Nanobody binding to a plasmid stabilization system protein from Opitutae

The binder covers a largely helical surface of its target, a plasmid stabilization system protein from Opitutae, where acidic side chains lie beside a hydrophobic patch. The binder is a nanobody (VHH) that reaches this surface with its CDR2 and CDR3 loops.

Target sequence: MKKAVKIVPWVVSDDLQAIYDYHRCFSAEKAERILEEFDRIVALIELNPSLFHERDAGWRVYPFESGTYLLYYRELETMWLVAGVFHARRHPHWIRNLLGQRR

Starting nanobody: QVQLVESGGRLVQTGGSLRLSCAASGDTFSDYIMGWFRQAPGKEREFVAAISKFGAVTYYADSVAGRFTISRDNAKNTVALQMNSLKPEDTAIYYCAASESWSRLDNADYWGQGTQVTVSS

Computed backbone of the complex, before any changes:
Amino acid sequence: MKKAVKIVPWVVSDDLQAIYDYHRCFSAEKAERILEEFDRIVALIELNPSLFHERDAGWRVYPFESGTYLLYYRELETMWLVAGVFHARRHPHWIRNLLGQRR
Amino acid sequence: QVQLVESGGRLVQTGGSLRLSCAASGDTFSDYIMGWFRQAPGKEREFVAAISKFGAVTYYADSVAGRFTISRDNAKNTVALQMNSLKPEDTAIYYCAASESWSRLDNADYWGQGTQVTVSS
């Protein structure tokens, strides 16, 4: 059986919400497209979780919105976990520290 | 065109749980953002919860956050609302809605007939 994909709640409530609120100030249409792209990416991961190679420390990274944002996910024992969406310019140490706190 | 039919509404006690279901037929279900709305007698219809086309994004009204969970099954063309820790103020007719966009969801193109939920003291 394929492992389920789970999304850490802070990905939607914090990460996506901040991205949406920022873009909505300039284009409501673009802000909605970003949500739609995230939704489609998670569906793609559910179909093929090995879509991207592992990077450092077991995280897989999906770039979207022309590489502006990076979606982080990884394999756990019983599931695949989508644990973060961050601006690509975020310092890698900051990203790894935050992801370490999200389970 | 999409037809929506809600089910599962009934009388429950305060603190109880209830699961609503909405069955969709017609157009491709995965093309729609799905929502639940409710309307108590003499009040305006209010937003309850919404779920993106593939289920990765969910939103909840503050009054139900942490108690209600929206989910969808695109293989079965259904959307569900799991309602826990029910309160008398949750008493309403609950409507399922379908929209192609988030911004149009509270004035969505397609609505069900509604299902009555009554929470007694």

Residues are numbered sequentially along each chain, without an antibody numbering scheme. All structures and binding changes described here come from computation, with nothing measured in the lab.

At the start, binder residues Ser52 to Ala56 in CDR2 gather around target Asp39, while Trp102 and Ser103 in CDR3 meet target Glu32. Each step edits the current lead, meaning the best design so far, and is compared with it.

Step 1. Binder Thr58 in CDR2 only grazes target Val12. Is it true that T58G would leave binding unaffected? Result: No, predicted binding drops sharply, and the edit is discarded. The variant cannot be placed reliably on the target. So faint a contact does not explain the loss, but glycine may loosen the backbone that supports CDR2.

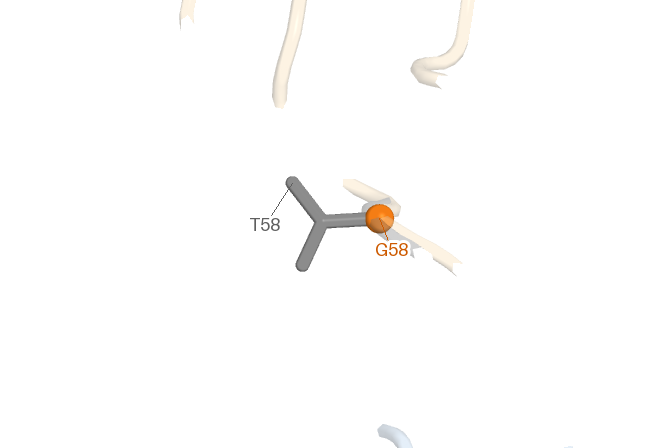
T58G in close-up, with the old side chain gray and the new residue orange; target residues, blue in the close-ups, are too distant to be drawn here. Only one of the repeated predictions is pictured each time, with dashes for its possible hydrogen bonds; the text follows the consensus of the predictions, so the two can differ.

Step 2. Binder Trp102 in CDR3 rests against target Glu32 and Leu35. What is the expected outcome of W102Y relative to the current lead? Result: Binding is likely to be severely impaired, so tryptophan stays. No dependable binding arrangement emerges. Tyrosine is also aromatic, but its single ring may cover too little of this surface.

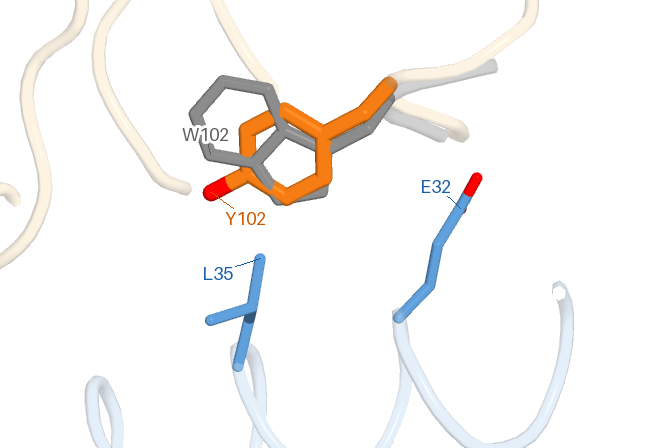
W102Y, shown with target Glu32 and Leu35.

Step 3. In CDR2, binder Phe54 lies against target Asp39 and Ala43 and forms a backbone hydrogen bond to Asp39, while binder Val57 touches target Phe38. Consider F54Y+V57I. Does it raise, lower or preserve binding? Result: It raises predicted binding, and both edits enter the current lead. Tyr54 keeps the old contacts, and Ile57 reaches target Leu16 and Leu35 as well as Phe38. Binder Trp102 gains a backbone hydrogen bond to target Glu32 but loses touch with Leu35. Fuller coverage of the hydrophobic patch is a plausible reason, although neither edit is tested alone.

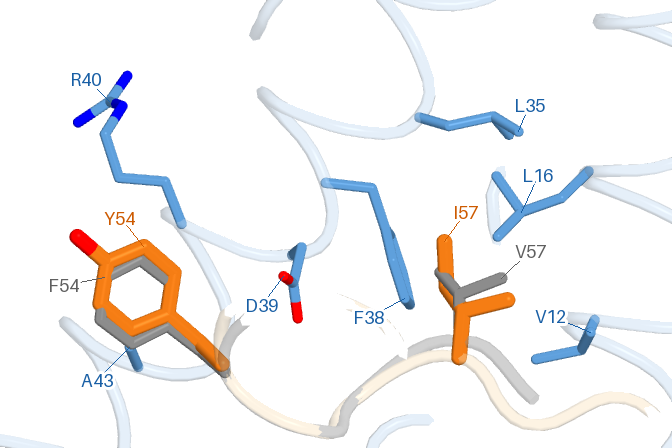
F54Y+V57I, shown with target Val12, Leu16, Leu35, Phe38, Asp39, Arg40 and Ala43.

Step 4. Binder Lys53 in CDR2 lies against target Glu36, forms a salt bridge with it and makes a backbone hydrogen bond to Asp39. Can you tell whether K53R improves or worsens binding? Result: Neither; the prediction looks neutral, and the current lead keeps lysine. Arginine reproduces the same contacts, which suggests that either positive side chain can serve here.

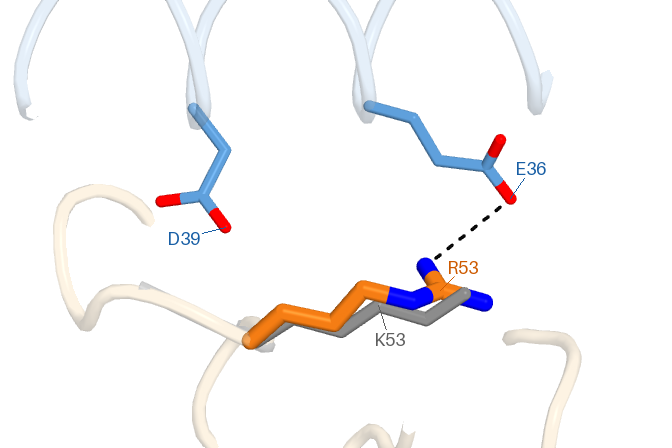
K53R, shown with target Glu36 and Asp39.

Step 5. Binder Trp102 now leans on target Glu32 and makes a backbone hydrogen bond to it. In your opinion, does W102V push affinity up or down? Result: Down, according to the prediction, so the edit is dropped. Valine makes only glancing contact with Glu32, probably because its short, branched side chain lacks the reach of the indole ring.

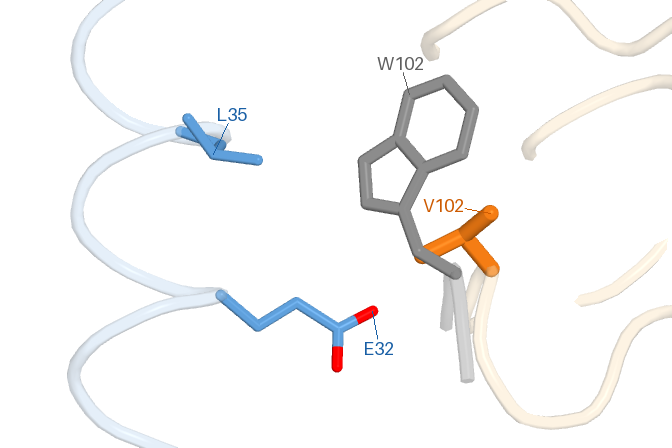
W102V, shown with target Glu32 and Leu35.

Step 6. Binder Ile57 sits among target Leu16, Leu35 and Phe38. Is it true that I57Y would leave binding unchanged? Result: No, modelled binding falls steeply, and isoleucine remains. The variant finds no convincing position on the target. A rigid ring with a polar tip may fit poorly where a smaller aliphatic group nestles.

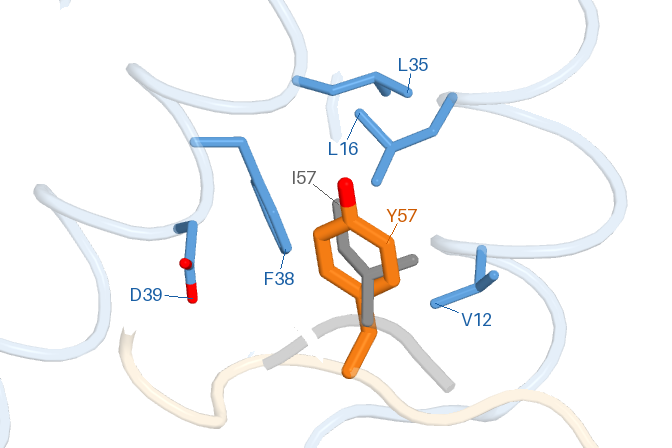
I57Y, shown with target Val12, Leu16, Leu35, Phe38 and Asp39.

Step 7. In CDR2, binder Ser52 touches target Asp39 and hydrogen-bonds to it, and binder Gly55 bonds to the same residue through its backbone. What outcome would you expect from S52N+G55L? Result: Predicted binding is far weaker, and neither edit is kept. The structure of the complex becomes uncertain. Both edits add bulk around Asp39 and may distort the loop, but their effects cannot be separated.

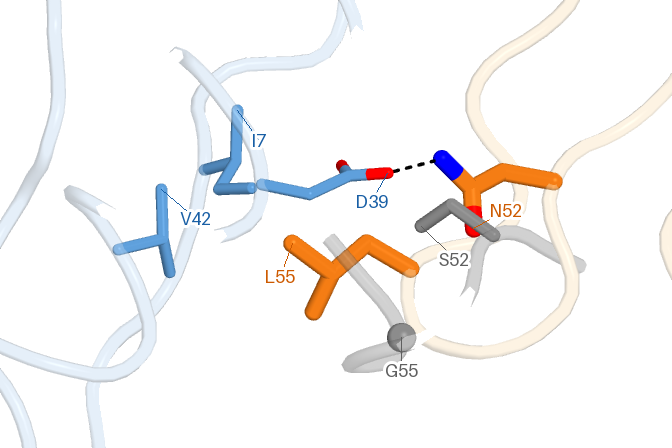
S52N+G55L, shown with target Ile7, Asp39 and Val42.

Step 8. Consider G55Y, which adds a ring where the binder offers only a backbone hydrogen bond to target Asp39. Does it raise, lower or preserve binding? Result: It lowers computed binding greatly, so glycine stays. Tyr55 keeps the backbone bond, touches target Val42 and hydrogen-bonds to Glu46, so the contacts do not explain the loss. The turn may need a backbone shape that glycine adopts more easily.

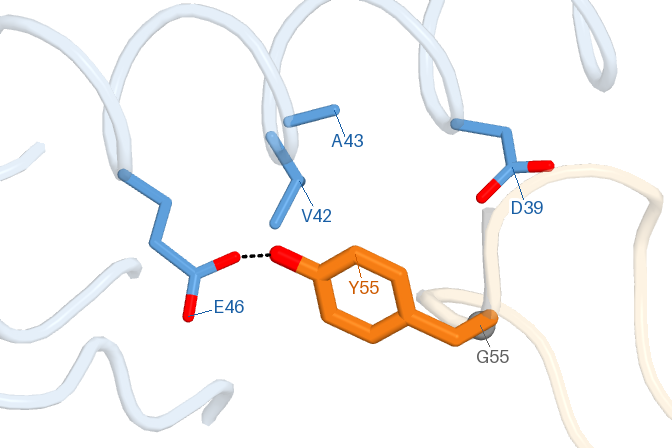
G55Y, shown with target Asp39, Val42, Ala43 and Glu46.

Step 9. Binder Lys53 pairs its charge with target Glu36 and bonds through its backbone to Asp39. Can you tell whether K53F improves or worsens binding? Result: It worsens predicted binding and is set aside. Phenylalanine still lies against Glu36 and keeps the backbone bond, but the salt bridge is gone. Since arginine is tolerated, the positive charge appears to be what matters.

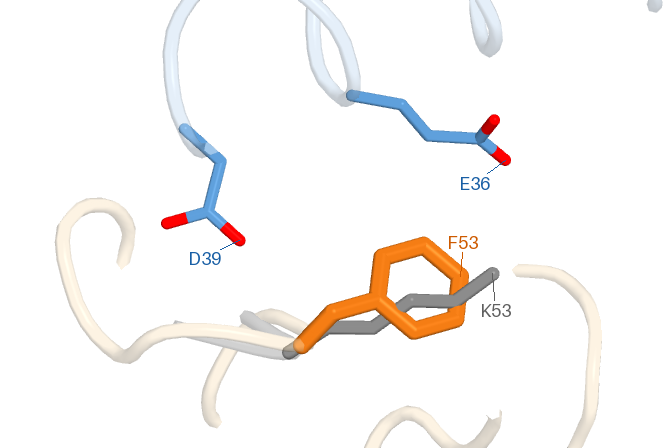
K53F, shown with target Glu36 and Asp39.

Step 10. Binder Ala56 in CDR2 tucks against target Phe38, Asp39 and Val42, with a backbone hydrogen bond to Asp39. Would you say A56M pushes affinity up or down? Result: Neither direction, it seems from the prediction, and alanine is retained. Methionine keeps the bond and the contacts with Asp39 and Val42 while trading target Phe38 for Ala43. The gain and loss may roughly cancel.

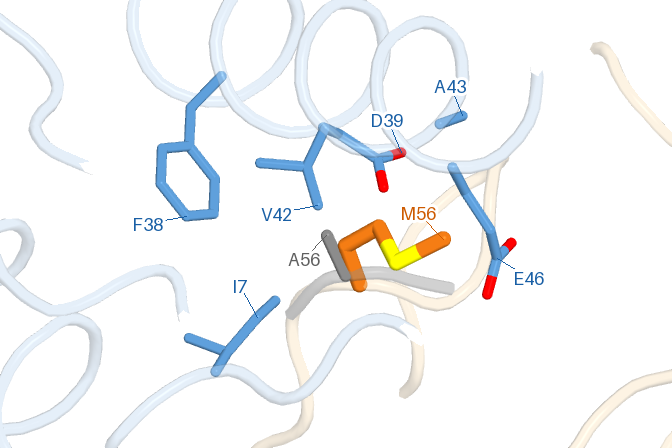
A56M, shown with target Ile7, Phe38, Asp39, Val42, Ala43 and Glu46.

Step 11. Binder Ser52 sits against target Asp39 and hydrogen-bonds to it. Is it true that S52H would leave binding unaffected? Result: No, binding is predicted to drop a long way, so serine stays. The variant has no well-defined placement on the target. An imidazole ring is probably too large to stand in for the small hydroxyl beside Asp39.

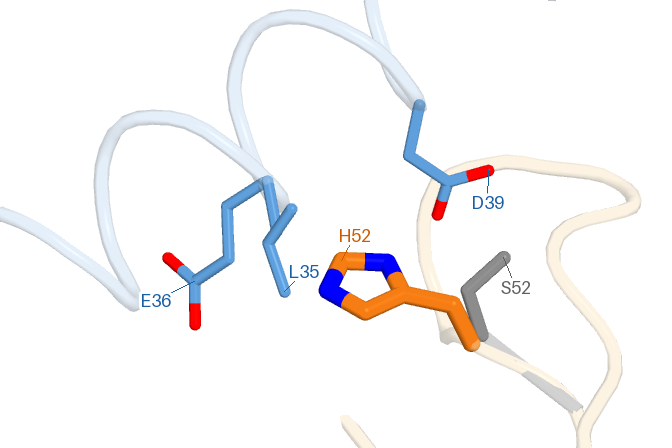
S52H laid onto the earlier design's pose, with target Leu35, Glu36 and Asp39.

Step 12. Binder Trp102 meets target Glu32 through close contact and a backbone hydrogen bond. What is the expected outcome of W102D relative to the current lead? Result: Binding is likely to be badly impaired, and the edit is rejected. No trustworthy complex is obtained. Aspartate removes the broad ring and brings a negative charge that Glu32 may repel.

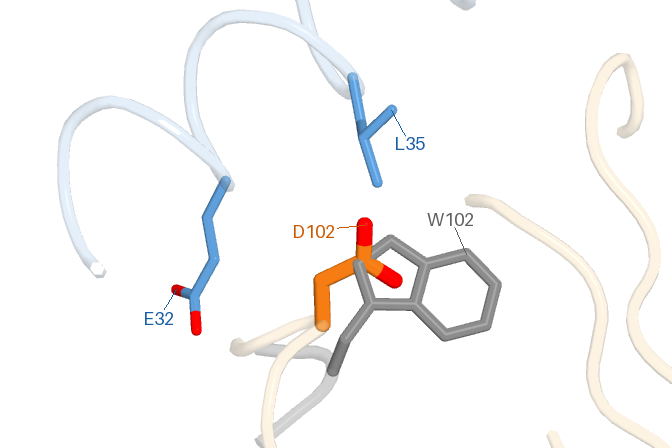
W102D, shown with target Glu32 and Leu35.

Step 13. Binder Ala56 contacts target Phe38, Asp39 and Val42, whereas binder Ser101 in CDR3 just brushes target Glu32. Consider A56D+S101N. Does it raise, lower or preserve binding? Result: It lowers predicted binding drastically, and the current lead is unchanged. Where this variant would sit is unclear. A carboxylate next to Asp39 and hydrophobic side chains could be costly, though S101N may also contribute.

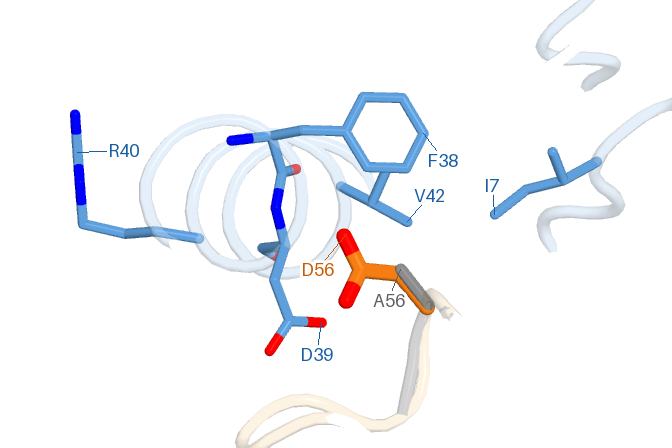
A56D laid onto the earlier design's pose, with target Ile7, Phe38, Asp39, Arg40 and Val42.

Step 14. Binder Ser103 in CDR3 hydrogen-bonds to target Glu32 through both backbone and side chain. Can you tell whether S103G improves or worsens binding? Result: It improves predicted binding and joins the current lead. Gly103 keeps the backbone bond, binder Trp102 regains target Leu35, and binder Tyr59 comes to rest on target Val12. Glycine may let the loop settle in a way that outweighs the lost hydroxyl.

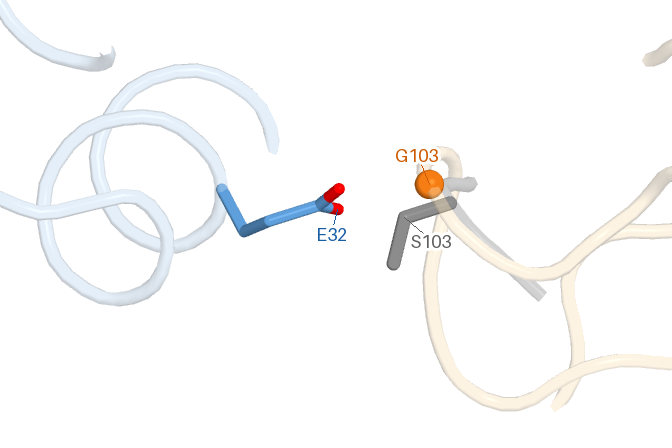
S103G, shown with target Glu32.

Step 15. Binder Tyr59 in CDR2 now lies against target Val12. In your view, does Y59I push affinity up or down? Result: Up, by the prediction, and this variant becomes the current lead. Ile59 itself hardly reaches Val12, but binder Ile57 now contacts that residue, and binder Ser101 closes against target Glu32. The benefit seems indirect, with the smaller side chain perhaps letting its neighbours seat better.

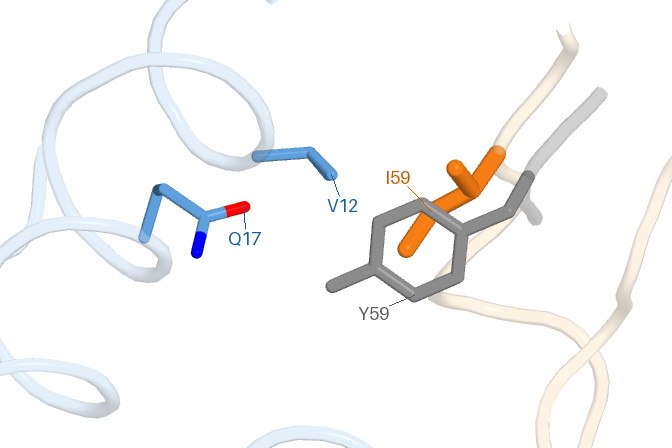
Y59I, shown with target Val12 and Gln17.

Step 16. Binder Tyr54 now spans target Asp39, Arg40 and Ala43, with its backbone bonded to Asp39. Is it true that Y54H would leave binding intact? Result: No, computed binding is much weaker, so tyrosine stays. Histidine keeps the other contacts but loses Arg40, and binder Ser101 parts from target Glu32. The smaller, more polar ring may cover the helix less well.

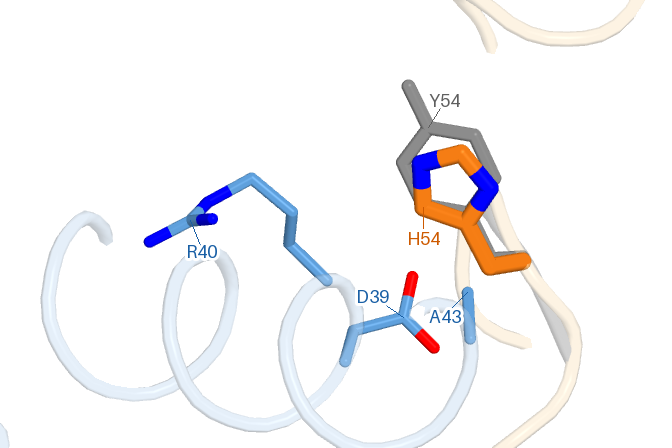
Y54H, shown with target Asp39, Arg40 and Ala43.

Step 17. Binder Ile57 fits against target Val12, Leu16, Leu35 and Phe38. What outcome would you expect from I57W? Result: Predicted binding falls far below that of the current lead, which keeps isoleucine. Trp57 misses Leu16 while retaining the rest, and binder Trp102 no longer presses on target Glu32. As with tyrosine here, a large flat ring seems a poor match for the patch.

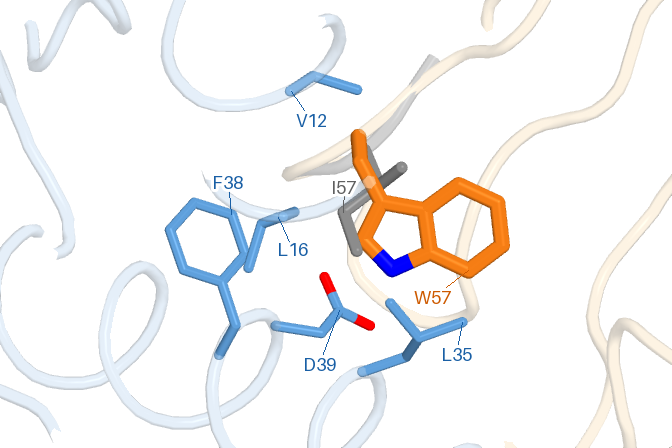
I57W, shown with target Val12, Leu16, Leu35, Phe38 and Asp39.

Step 18. Consider Y54N, which removes the binder ring that covers target Asp39, Arg40 and Ala43. Does it raise, lower or preserve binding? Result: It lowers modelled binding severely and is not kept. Asn54 has no stable contact with the target, and the nanobody shifts. Binder Ile59 moves onto target Gln17, Tyr20 and Leu35, while binder Ser52 loses its hold on target Asp39 and binder Lys53 its salt bridge to Glu36. The large ring probably helps keep CDR2 in register.

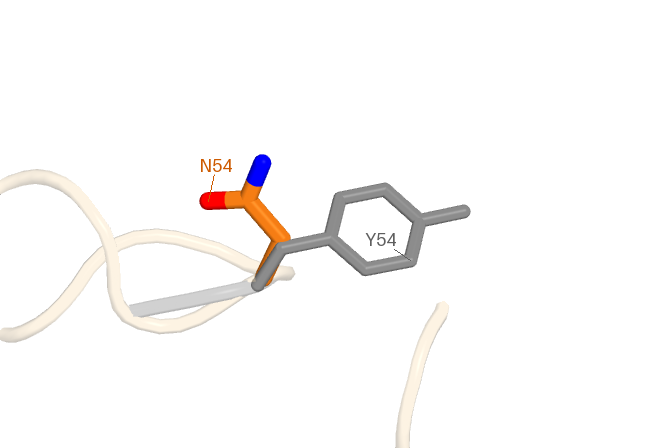
Y54N with the old binder laid onto the new pose and no target residue near enough to be drawn.

The best design overall is the one from step 15. It carries F54Y+V57I+Y59I+S103G, has a confidently modelled interface and is predicted to bind far better than the starting nanobody.

Final nanobody: QVQLVESGGRLVQTGGSLRLSCAASGDTFSDYIMGWFRQAPGKEREFVAAISKYGAITIYADSVAGRFTISRDNAKNTVALQMNSLKPEDTAIYYCAASESWGRLDNADYWGQGTQVTVSS

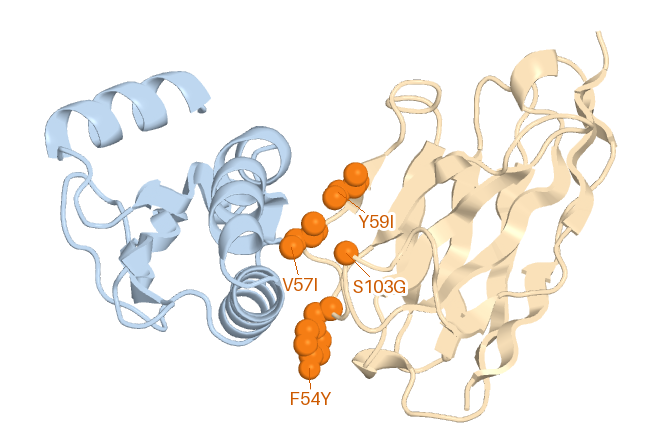
The whole final complex, with the target pale blue, the binder pale orange and the side chains that differ from the start as orange spheres.

The predictions favor a binder whose CDR2 cradles target Asp39, using Ser52 and the backbone of residues 53 to 56. Within that loop they favor serine at 52, glycine at 55, and lysine or arginine at 53 to pair with target Glu36. Binder position 54 suits a large aromatic ring, tyrosine in the best design, while position 56 accepts alanine or methionine.

Beside this anchor, they favor a branched aliphatic side chain at binder position 57, where isoleucine covers target Val12, Leu16, Leu35 and Phe38, and they prefer isoleucine to tyrosine at binder position 59. In CDR3, they favor Trp102 against target Glu32 and Leu35, followed by Gly103, which keeps a backbone bond to Glu32.

On the binder, the predictions argue against bulk at 52 or 55, loss of the charge at 53, smaller polar residues at 54, aromatic rings at 57, glycine at 58, and tyrosine, valine or aspartate at 102. New negative charges facing this acidic surface also look risky, although the evidence at position 56 comes only from a paired edit.